# Minibinder swaps against a DUF4019 domain-containing protein

The target is a DUF4019 domain-containing protein from Gammaproteobacteria.

Target sequence: MKLKILISTILFLVSFESFAYQKEIDKFFKLYEEGRIVEAVDSIYSTNKWMSNKSDEIQNVKTQMQNLQTLVGEYHGKVKLGEESLEDRLTYISYLTMFERQPVRLEFVFYRPKDKWIIYSYSFDDNIDEELIDFSRKKIVGRMEGS

Starting binder sequence: GPVTIEEAERLLERVSRREMDYPDFEAVQRAGERVLEQARDGSPELREQLEIQIAALRQALENRDSGDENQRQMLRIIAREVLLSMLELLREAQ

Computed backbone of the complex, before any changes:
Amino acid sequence: MKLKILISTILFLVSFESFAYQKEIDKFFKLYEEGRIVEAVDSIYSTNKWMSNKSDEIQNVKTQMQNLQTLVGEYHGKVKLGEESLEDRLTYISYLTMFERQPVRLEFVFYRPKDKWIIYSYSFDDNIDEELIDFSRKKIVGRMEGS
Amino acid sequence: GPVTIEEAERLLERVSRREMDYPDFEAVQRAGERVLEQARDGSPELREQLEIQIAALRQALENRDSGDENQRQMLRIIAREVLLSMLELLREAQ
Repeated sequence: MKLKILISTILFLVSFESFAYQKEIDKFFKLYEEGRIVEAVDSIYSTNKWMSNKSDEIQNVKTQMQNLQTLVGEYHGKVKLGEESLEDRLTYISYLTMFERQPVRLEFVFYRPKDKWIIYSYSFDDNIDEELIDFSRKKIVGRMEGS
Repeated sequence: GPVTIEEAERLLERVSRREMDYPDFEAVQRAGERVLEQARDGSPELREQLEIQIAALRQALENRDSGDENQRQMLRIIAREVLLSMLELLREAQ
């Protein structure tokens, strides 16, 4: 009884601290799914005060994200693809977002120079299907070399 | 000359392989405009979809000097959708 309670408490506390950047990503998707696209983009970039020097680039991202559903159809949700960290200082997180006509991959890179996670990079692309096909072909026919 | 299914398929393969630069995206825009002319009697819904996509591609190309990697990804997304709509219209016309 005591050991199970202690382990559960430790898992809860570690989960909360380890996912601080995930809270920001969850906020992005909540706003995006509510149709508040501009606010969603602002919520991510506002984590980094140095991004104020990139207002033109951020405005372009807002326009791009606003137009996405017109181009590729209605949004139907997201799936987290993966998460990788370097020394608990730089974390890459990727999502597959599902639109009616095609998927779009969203990538978040967060950086922790001191005690807070700030956005380092936000990007999107539609190249995940080609990557999947290439990986799958290599796995099916087997690798004759160690690449 | 008229756009063929084979030509549109080759362009679609190139965009999927990330082998397009700005002149190529401009060529996709022009090819889409030609397909609208070739398929004047095509499905109104497909034609309207292609018209919207071509307009989006033209607008995105006007911002090409931004140098933004997200802008390049958007161009690729739009060009792919244009090529798919072109193919639907061309195949319908056979």

All structures and changes in binding described here are computed predictions, not measurements.

## R80Y

Binding is modelled for R80Y, which hurts it badly. In the starting design, R80 on binder helix 4 hydrogen-bonds to target Q102. With tyrosine there, the binder cannot be placed reliably on the target, so there are no new contacts to compare. A rigid ring may be a poor substitute for arginine's flexible, charged side chain. The starting design remains the parent sequence, the best so far and the basis for the next mutant.

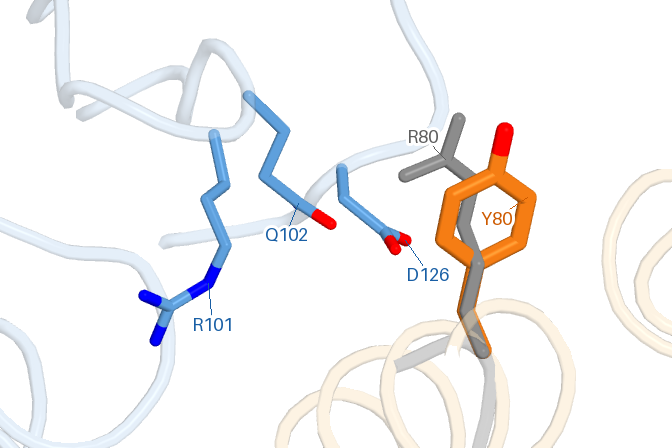
R80Y laid onto the parent's pose, with the old side chain in gray, the new one in orange and target R101, Q102 and D126 in blue. Throughout, dashed lines are the polar contacts of just the one model drawn; only those that persist from model to model count as bonds in the text.

## S16R and A56V

Together, S16R and A56V seem to help predicted binding. On binder helix 1, position 16 only grazes target E130, as either serine or arginine. On helix 3, A56 hardly reaches target L71, whereas valine rests against both L71 and N67. Binder D68 also ends up near target E57, an acid beside an acid.

Valine's added nonpolar surface is a plausible source of the gain, though arginine could also suit the acidic surroundings of E130. This mutant cannot separate the two, and both swaps enter the parent sequence.

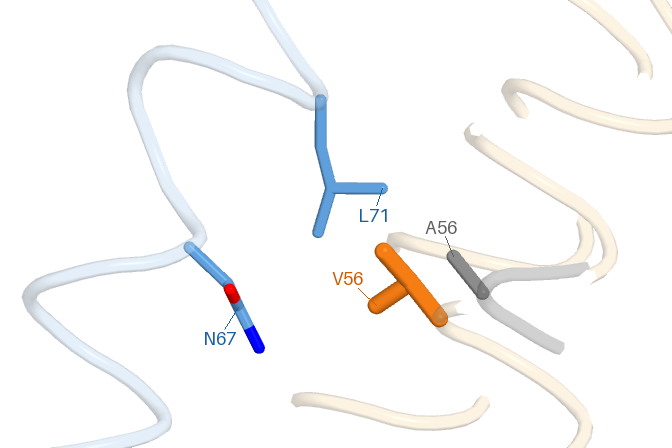
The A56V swap with target N67 and L71.

## Q71E and E81Q

The mutant carrying Q71E and E81Q is predicted to bind the target worse. Both positions lie on binder helix 4. Binder Q71 hydrogen-bonds to target Q64, which glutamate only brushes. Binder E81 lies against target L71 and V72 and forms a salt bridge with R101. Glutamine still touches V72 and R101 and hydrogen-bonds to target Q102, but cannot make the salt bridge.

Elsewhere, binder R80 loses its bond to Q102, and binder I77 gains contact with target V104. Either swap could account for the decline, and neither is kept.

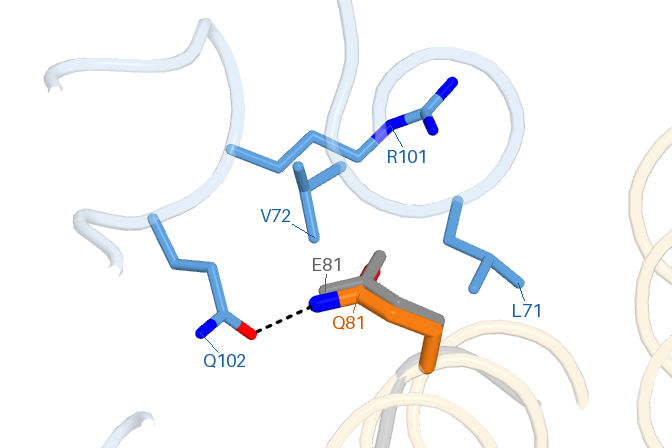
The E81Q swap with target L71, V72, R101 and Q102.

## R76Y

The computed effect of R76Y on binding is positive. R76, on binder helix 4, forms a salt bridge with target D126 in the starting design but has no consistent partner in the current parent sequence. Tyrosine makes only glancing contact with D126, so the contacts do not explain the gain. Y76 is carried forward.

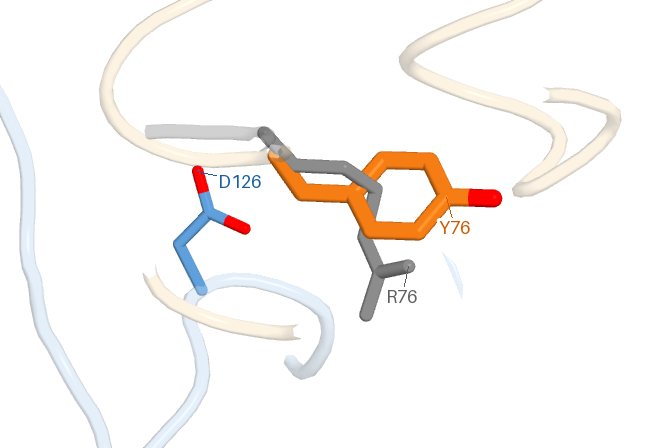
The R76Y swap beside target D126.

## Q49R

The Q49R mutant is expected to gain affinity for the target. Q49, on binder helix 3, just reaches target R101, and arginine puts a second positive charge close to that residue. Such a pairing would normally repel, which leaves the improvement unexplained. R49 joins the parent sequence.

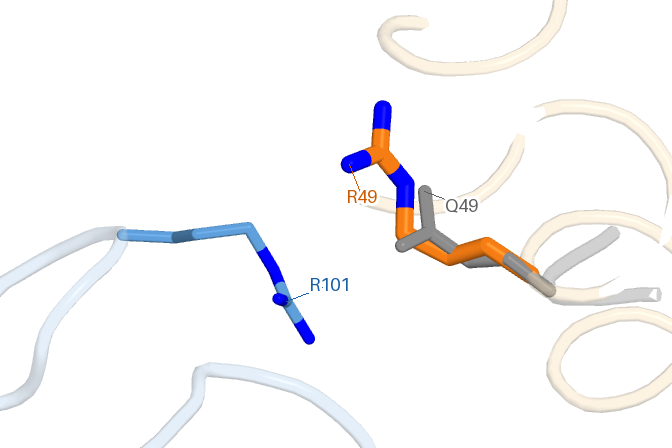
The Q49R swap beside target R101.

## R16L

R16L appears to impair modelled binding severely. R16, on binder helix 1, only skims target N127 and E130, yet the leucine mutant yields no trustworthy arrangement of the complex. A positive or at least polar side chain may suit this acidic stretch of the target better than a hydrophobic one, although such light contacts do not account for the size of the loss. The parent sequence keeps R16.

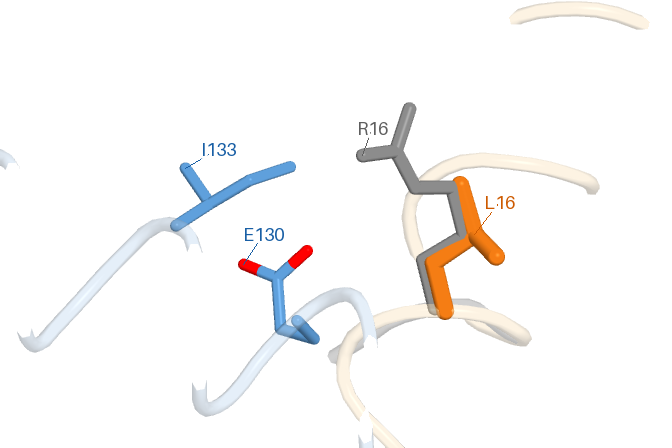
R16L laid onto the parent's pose, with target E130 and I133.

## I52A

Binding is modelled for I52A, which helps it. Position 52, on binder helix 3, has only marginal contact with target T70 before and after the swap. The differences appear at other binder residues: Q53 now lies against target L71 and hydrogen-bonds to its backbone, and E81 also gains contact with L71. Removing a bulky, branched side chain probably lets the surrounding surface fit more closely. A52 is kept.

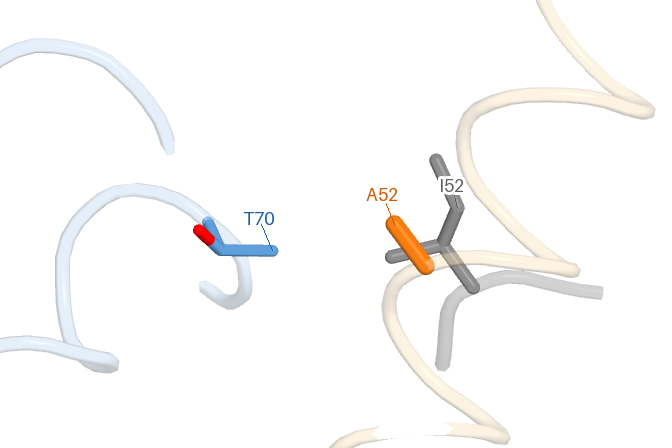
The I52A swap beside target T70.

## R80H

R80H seems to hurt predicted binding. In the current parent sequence, R80 on helix 4 forms salt bridges with target D126 and D129 and hydrogen-bonds to the D126 backbone. Histidine trades all of these for a hydrogen bond to target Q102. Being shorter and mostly uncharged, it probably cannot engage the acidic pair, and the tyrosine tried earlier likewise lacks a positive charge. R80 stays.

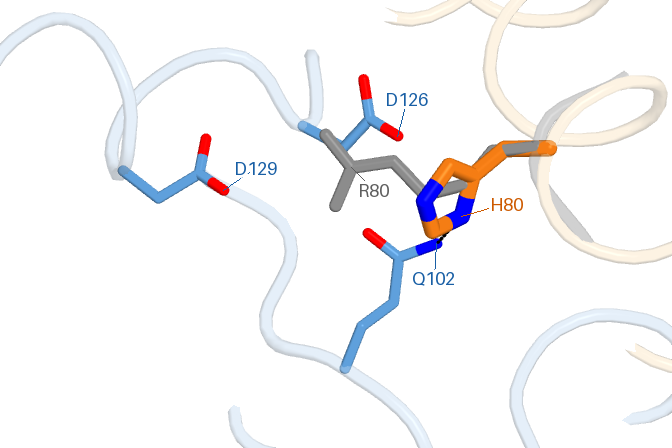
The R80H swap with target Q102, D126 and D129.

## N70G

The N70G mutant is predicted to bind the target far worse. N70, on binder helix 4, hydrogen-bonds to the backbone of target strand residues Y122 and F124 and sits against S123 and F124. Glycine retains only faint contact with target Q64 and F124.

An asparagine amide can both donate and accept hydrogen bonds, which makes it a good partner for exposed strand backbone. Losing that anchor is the likely cause, and glycine may also loosen the binder helix. The parent sequence retains N70.

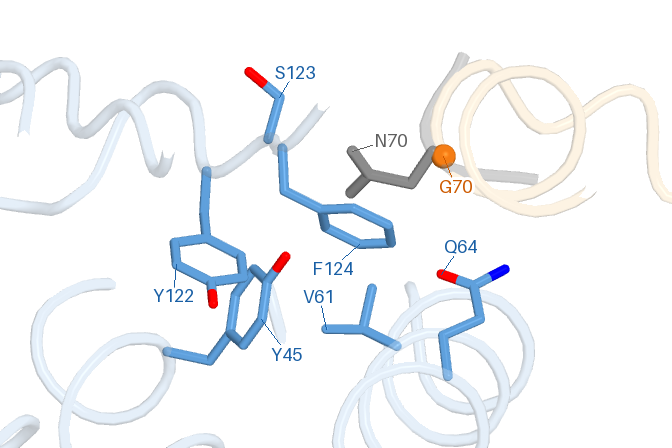
The N70G swap with target Y45, V61, Q64, Y122, S123 and F124.

## V56Q

The computed effect of V56Q on binding is negative. V56, on binder helix 3, contacts target N67 and L71. Glutamine keeps L71 and adds a hydrogen bond to target T70, but gives up N67. Binder Q53 also loses its packing and backbone bond with L71, and binder E81 no longer rests against target Q102.

New salt bridges from binder R16 to target D129 and E130 do not make up the difference. The longer, polar side chain may disturb a fit around L71 that compact valine allows. V56 stays.

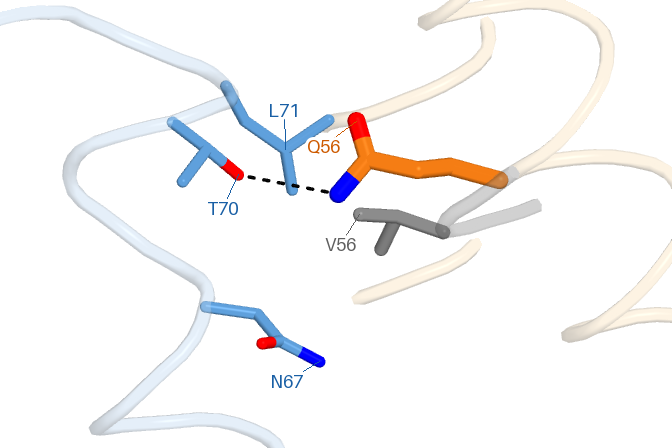
The V56Q swap with target N67, T70 and L71.

## Q73N

The Q73N mutant is expected to gain affinity for the target. Q73, on binder helix 4, lies against target F124 and D125. Asparagine preserves both contacts and adds a hydrogen bond to the F124 backbone. The same amide on a side chain one carbon shorter appears better placed to meet the strand that binder N70 already holds. N73 enters the parent sequence.

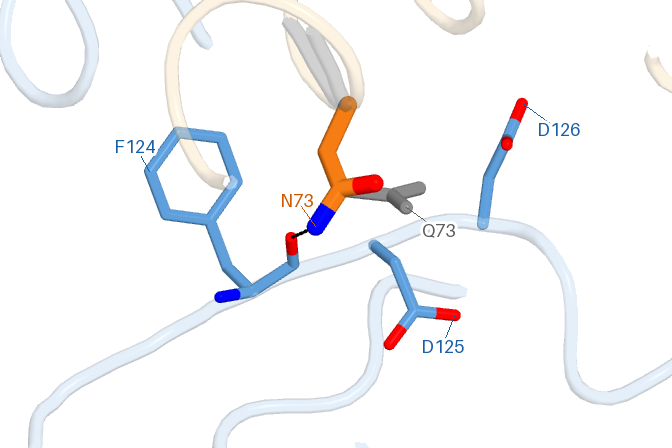
The Q73N swap with target F124, D125 and D126.

## R49Y

R49Y appears to impair modelled binding. R49, on binder helix 3, rests against target R101 despite their shared charge. Tyrosine keeps that contact, removes the repulsion and hydrogen-bonds to the backbone of target T70, L71 and G73. Binder I77 and E81 also gain packing against target L71 and R101, respectively.

These changes look favorable and do not explain the loss, a reminder that added contacts need not make a better design. The parent sequence keeps R49.

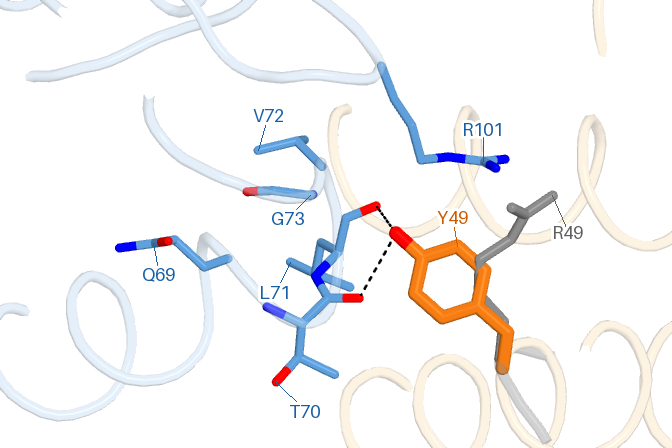
The R49Y swap with target Q69 through G73 and R101.

## E81Q

Binding is modelled for E81Q alone, which neither clearly helps nor hurts it. On binder helix 4, glutamine preserves glutamate's packing against target L71 and V72 and its hydrogen bond to Q102. It loses the packing against Q102 and the salt bridge with target R101, so that bridge seems dispensable here.

This points toward Q71E as the cause of the earlier double mutant's decline, although the parent sequence has changed since then. E81 is retained.

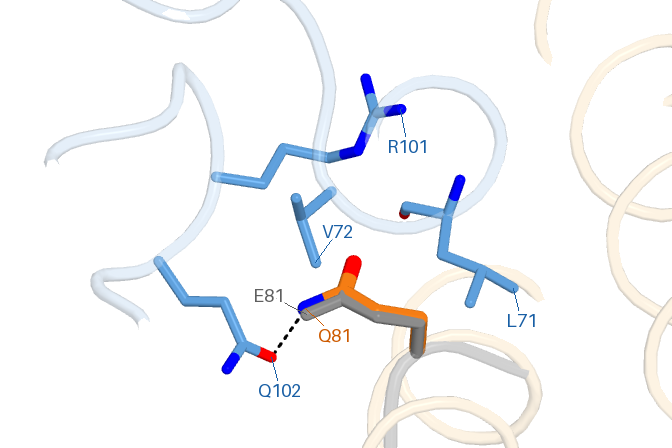
The single E81Q swap with target L71, V72, R101 and Q102.

## Q71V

Q71V seems to hurt predicted binding. Q71, on binder helix 4, hydrogen-bonds to target Q64, while valine only grazes Q64 and N60. Binder N63 also loses its hydrogen bond to target N60, and binder D68 is no longer close to the like charge of target E57.

Both valine and glutamate at binder position 71 lose the Q64 bond, which suggests that this spot favors a neutral amide with glutamine's reach. Q71 stays.

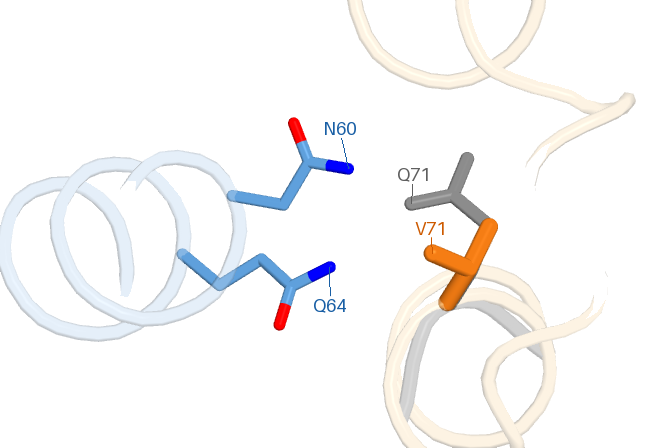
The Q71V swap with target N60 and Q64.

## I78A

The I78A mutant is predicted to bind the target better. Position 78, on binder helix 4, touches target L71 as either isoleucine or alanine. With the smaller residue, further contacts form nearby: binder V56 with target T70, binder M74 with target N67, and binder I77 with target L71. As with I52A, trimming a side chain seems to let its neighbors settle against the target helix. A78 is carried forward.

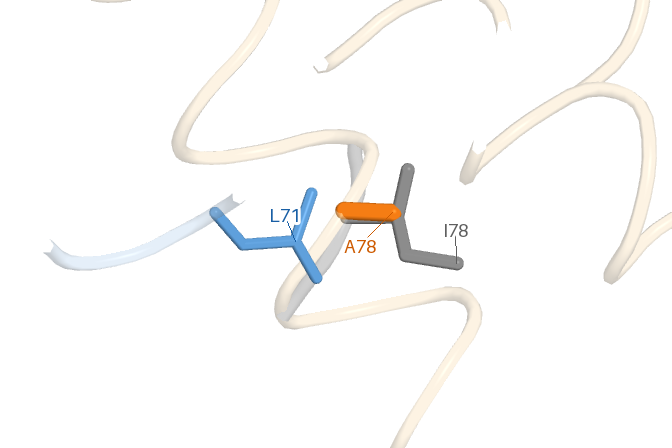
The I78A swap beside target L71.

## A78R

The computed effect of A78R on binding is strongly negative. Like alanine, arginine at this helix 4 position contacts target L71. However, binder V56 loses its packing against target T70, binder M74 loses target N67, and binder N63 loses its hydrogen bond to target N60.

A long, charged side chain beside a leucine probably wedges the surfaces apart and is costly to bury. That reading fits the order at this position, with alanine ahead of both larger residues. A78 stays.

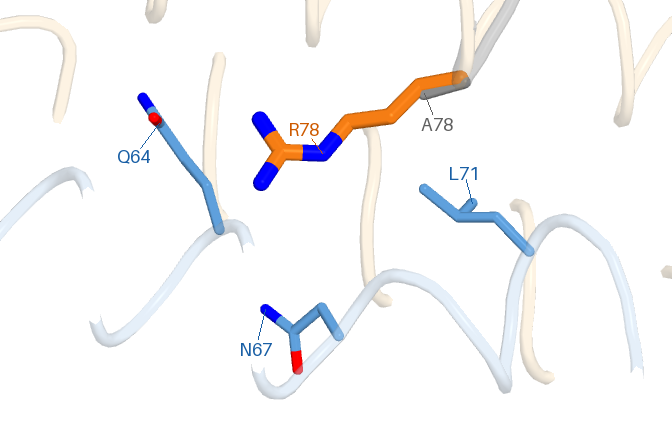
The A78R swap with target Q64, N67 and L71.

## S16R, Q49R, I52A, A56V, Q73N, R76Y and I78A together

The best design overall carries these seven swaps. It is predicted to bind far better than the starting design, and its interface is modelled with confidence.

Final binder sequence: GPVTIEEAERLLERVRRREMDYPDFEAVQRAGERVLEQARDGSPELRERLEAQIAVLRQALENRDSGDENQRNMLYIAAREVLLSMLELLREAQ

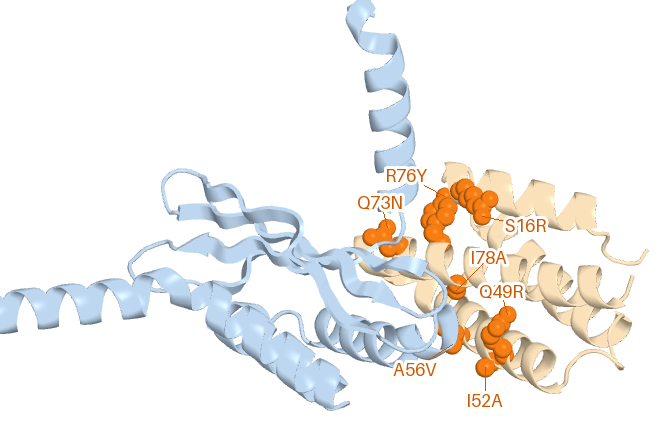
The whole final complex, with the target in pale blue, the binder in pale orange and side chains that differ from the start as orange spheres.

## What this target wants from a binder

The predictions favor an interface carried by binder helix 4, with support from helix 3. Asparagines at binder positions 70 and 73 bond to the backbone of the target's Y122 to F124 strand, glutamine at 71 meets target Q64, and arginine at 80 pairs with target D126 and D129. Binder M74 and I77 supply hydrophobic contact with target L71 and F124, though neither is varied here. Binder position 81 accepts glutamate or glutamine.

Around target N67, T70 and L71, the predictions favor compact binder side chains: valine at 56 and alanine at 52 and 78, which seem to leave room for Q53, M74 and I77 to engage. They also favor arginine at binder positions 16 and 49 and tyrosine at 76, for reasons the contacts leave unclear.

The binder residues most strongly disfavored are glycine at 70, arginine at 78, tyrosine at 80 and leucine at 16. Smaller predicted losses argue against histidine at 80, glutamine at 56, tyrosine at 49, and valine or probably glutamate at 71.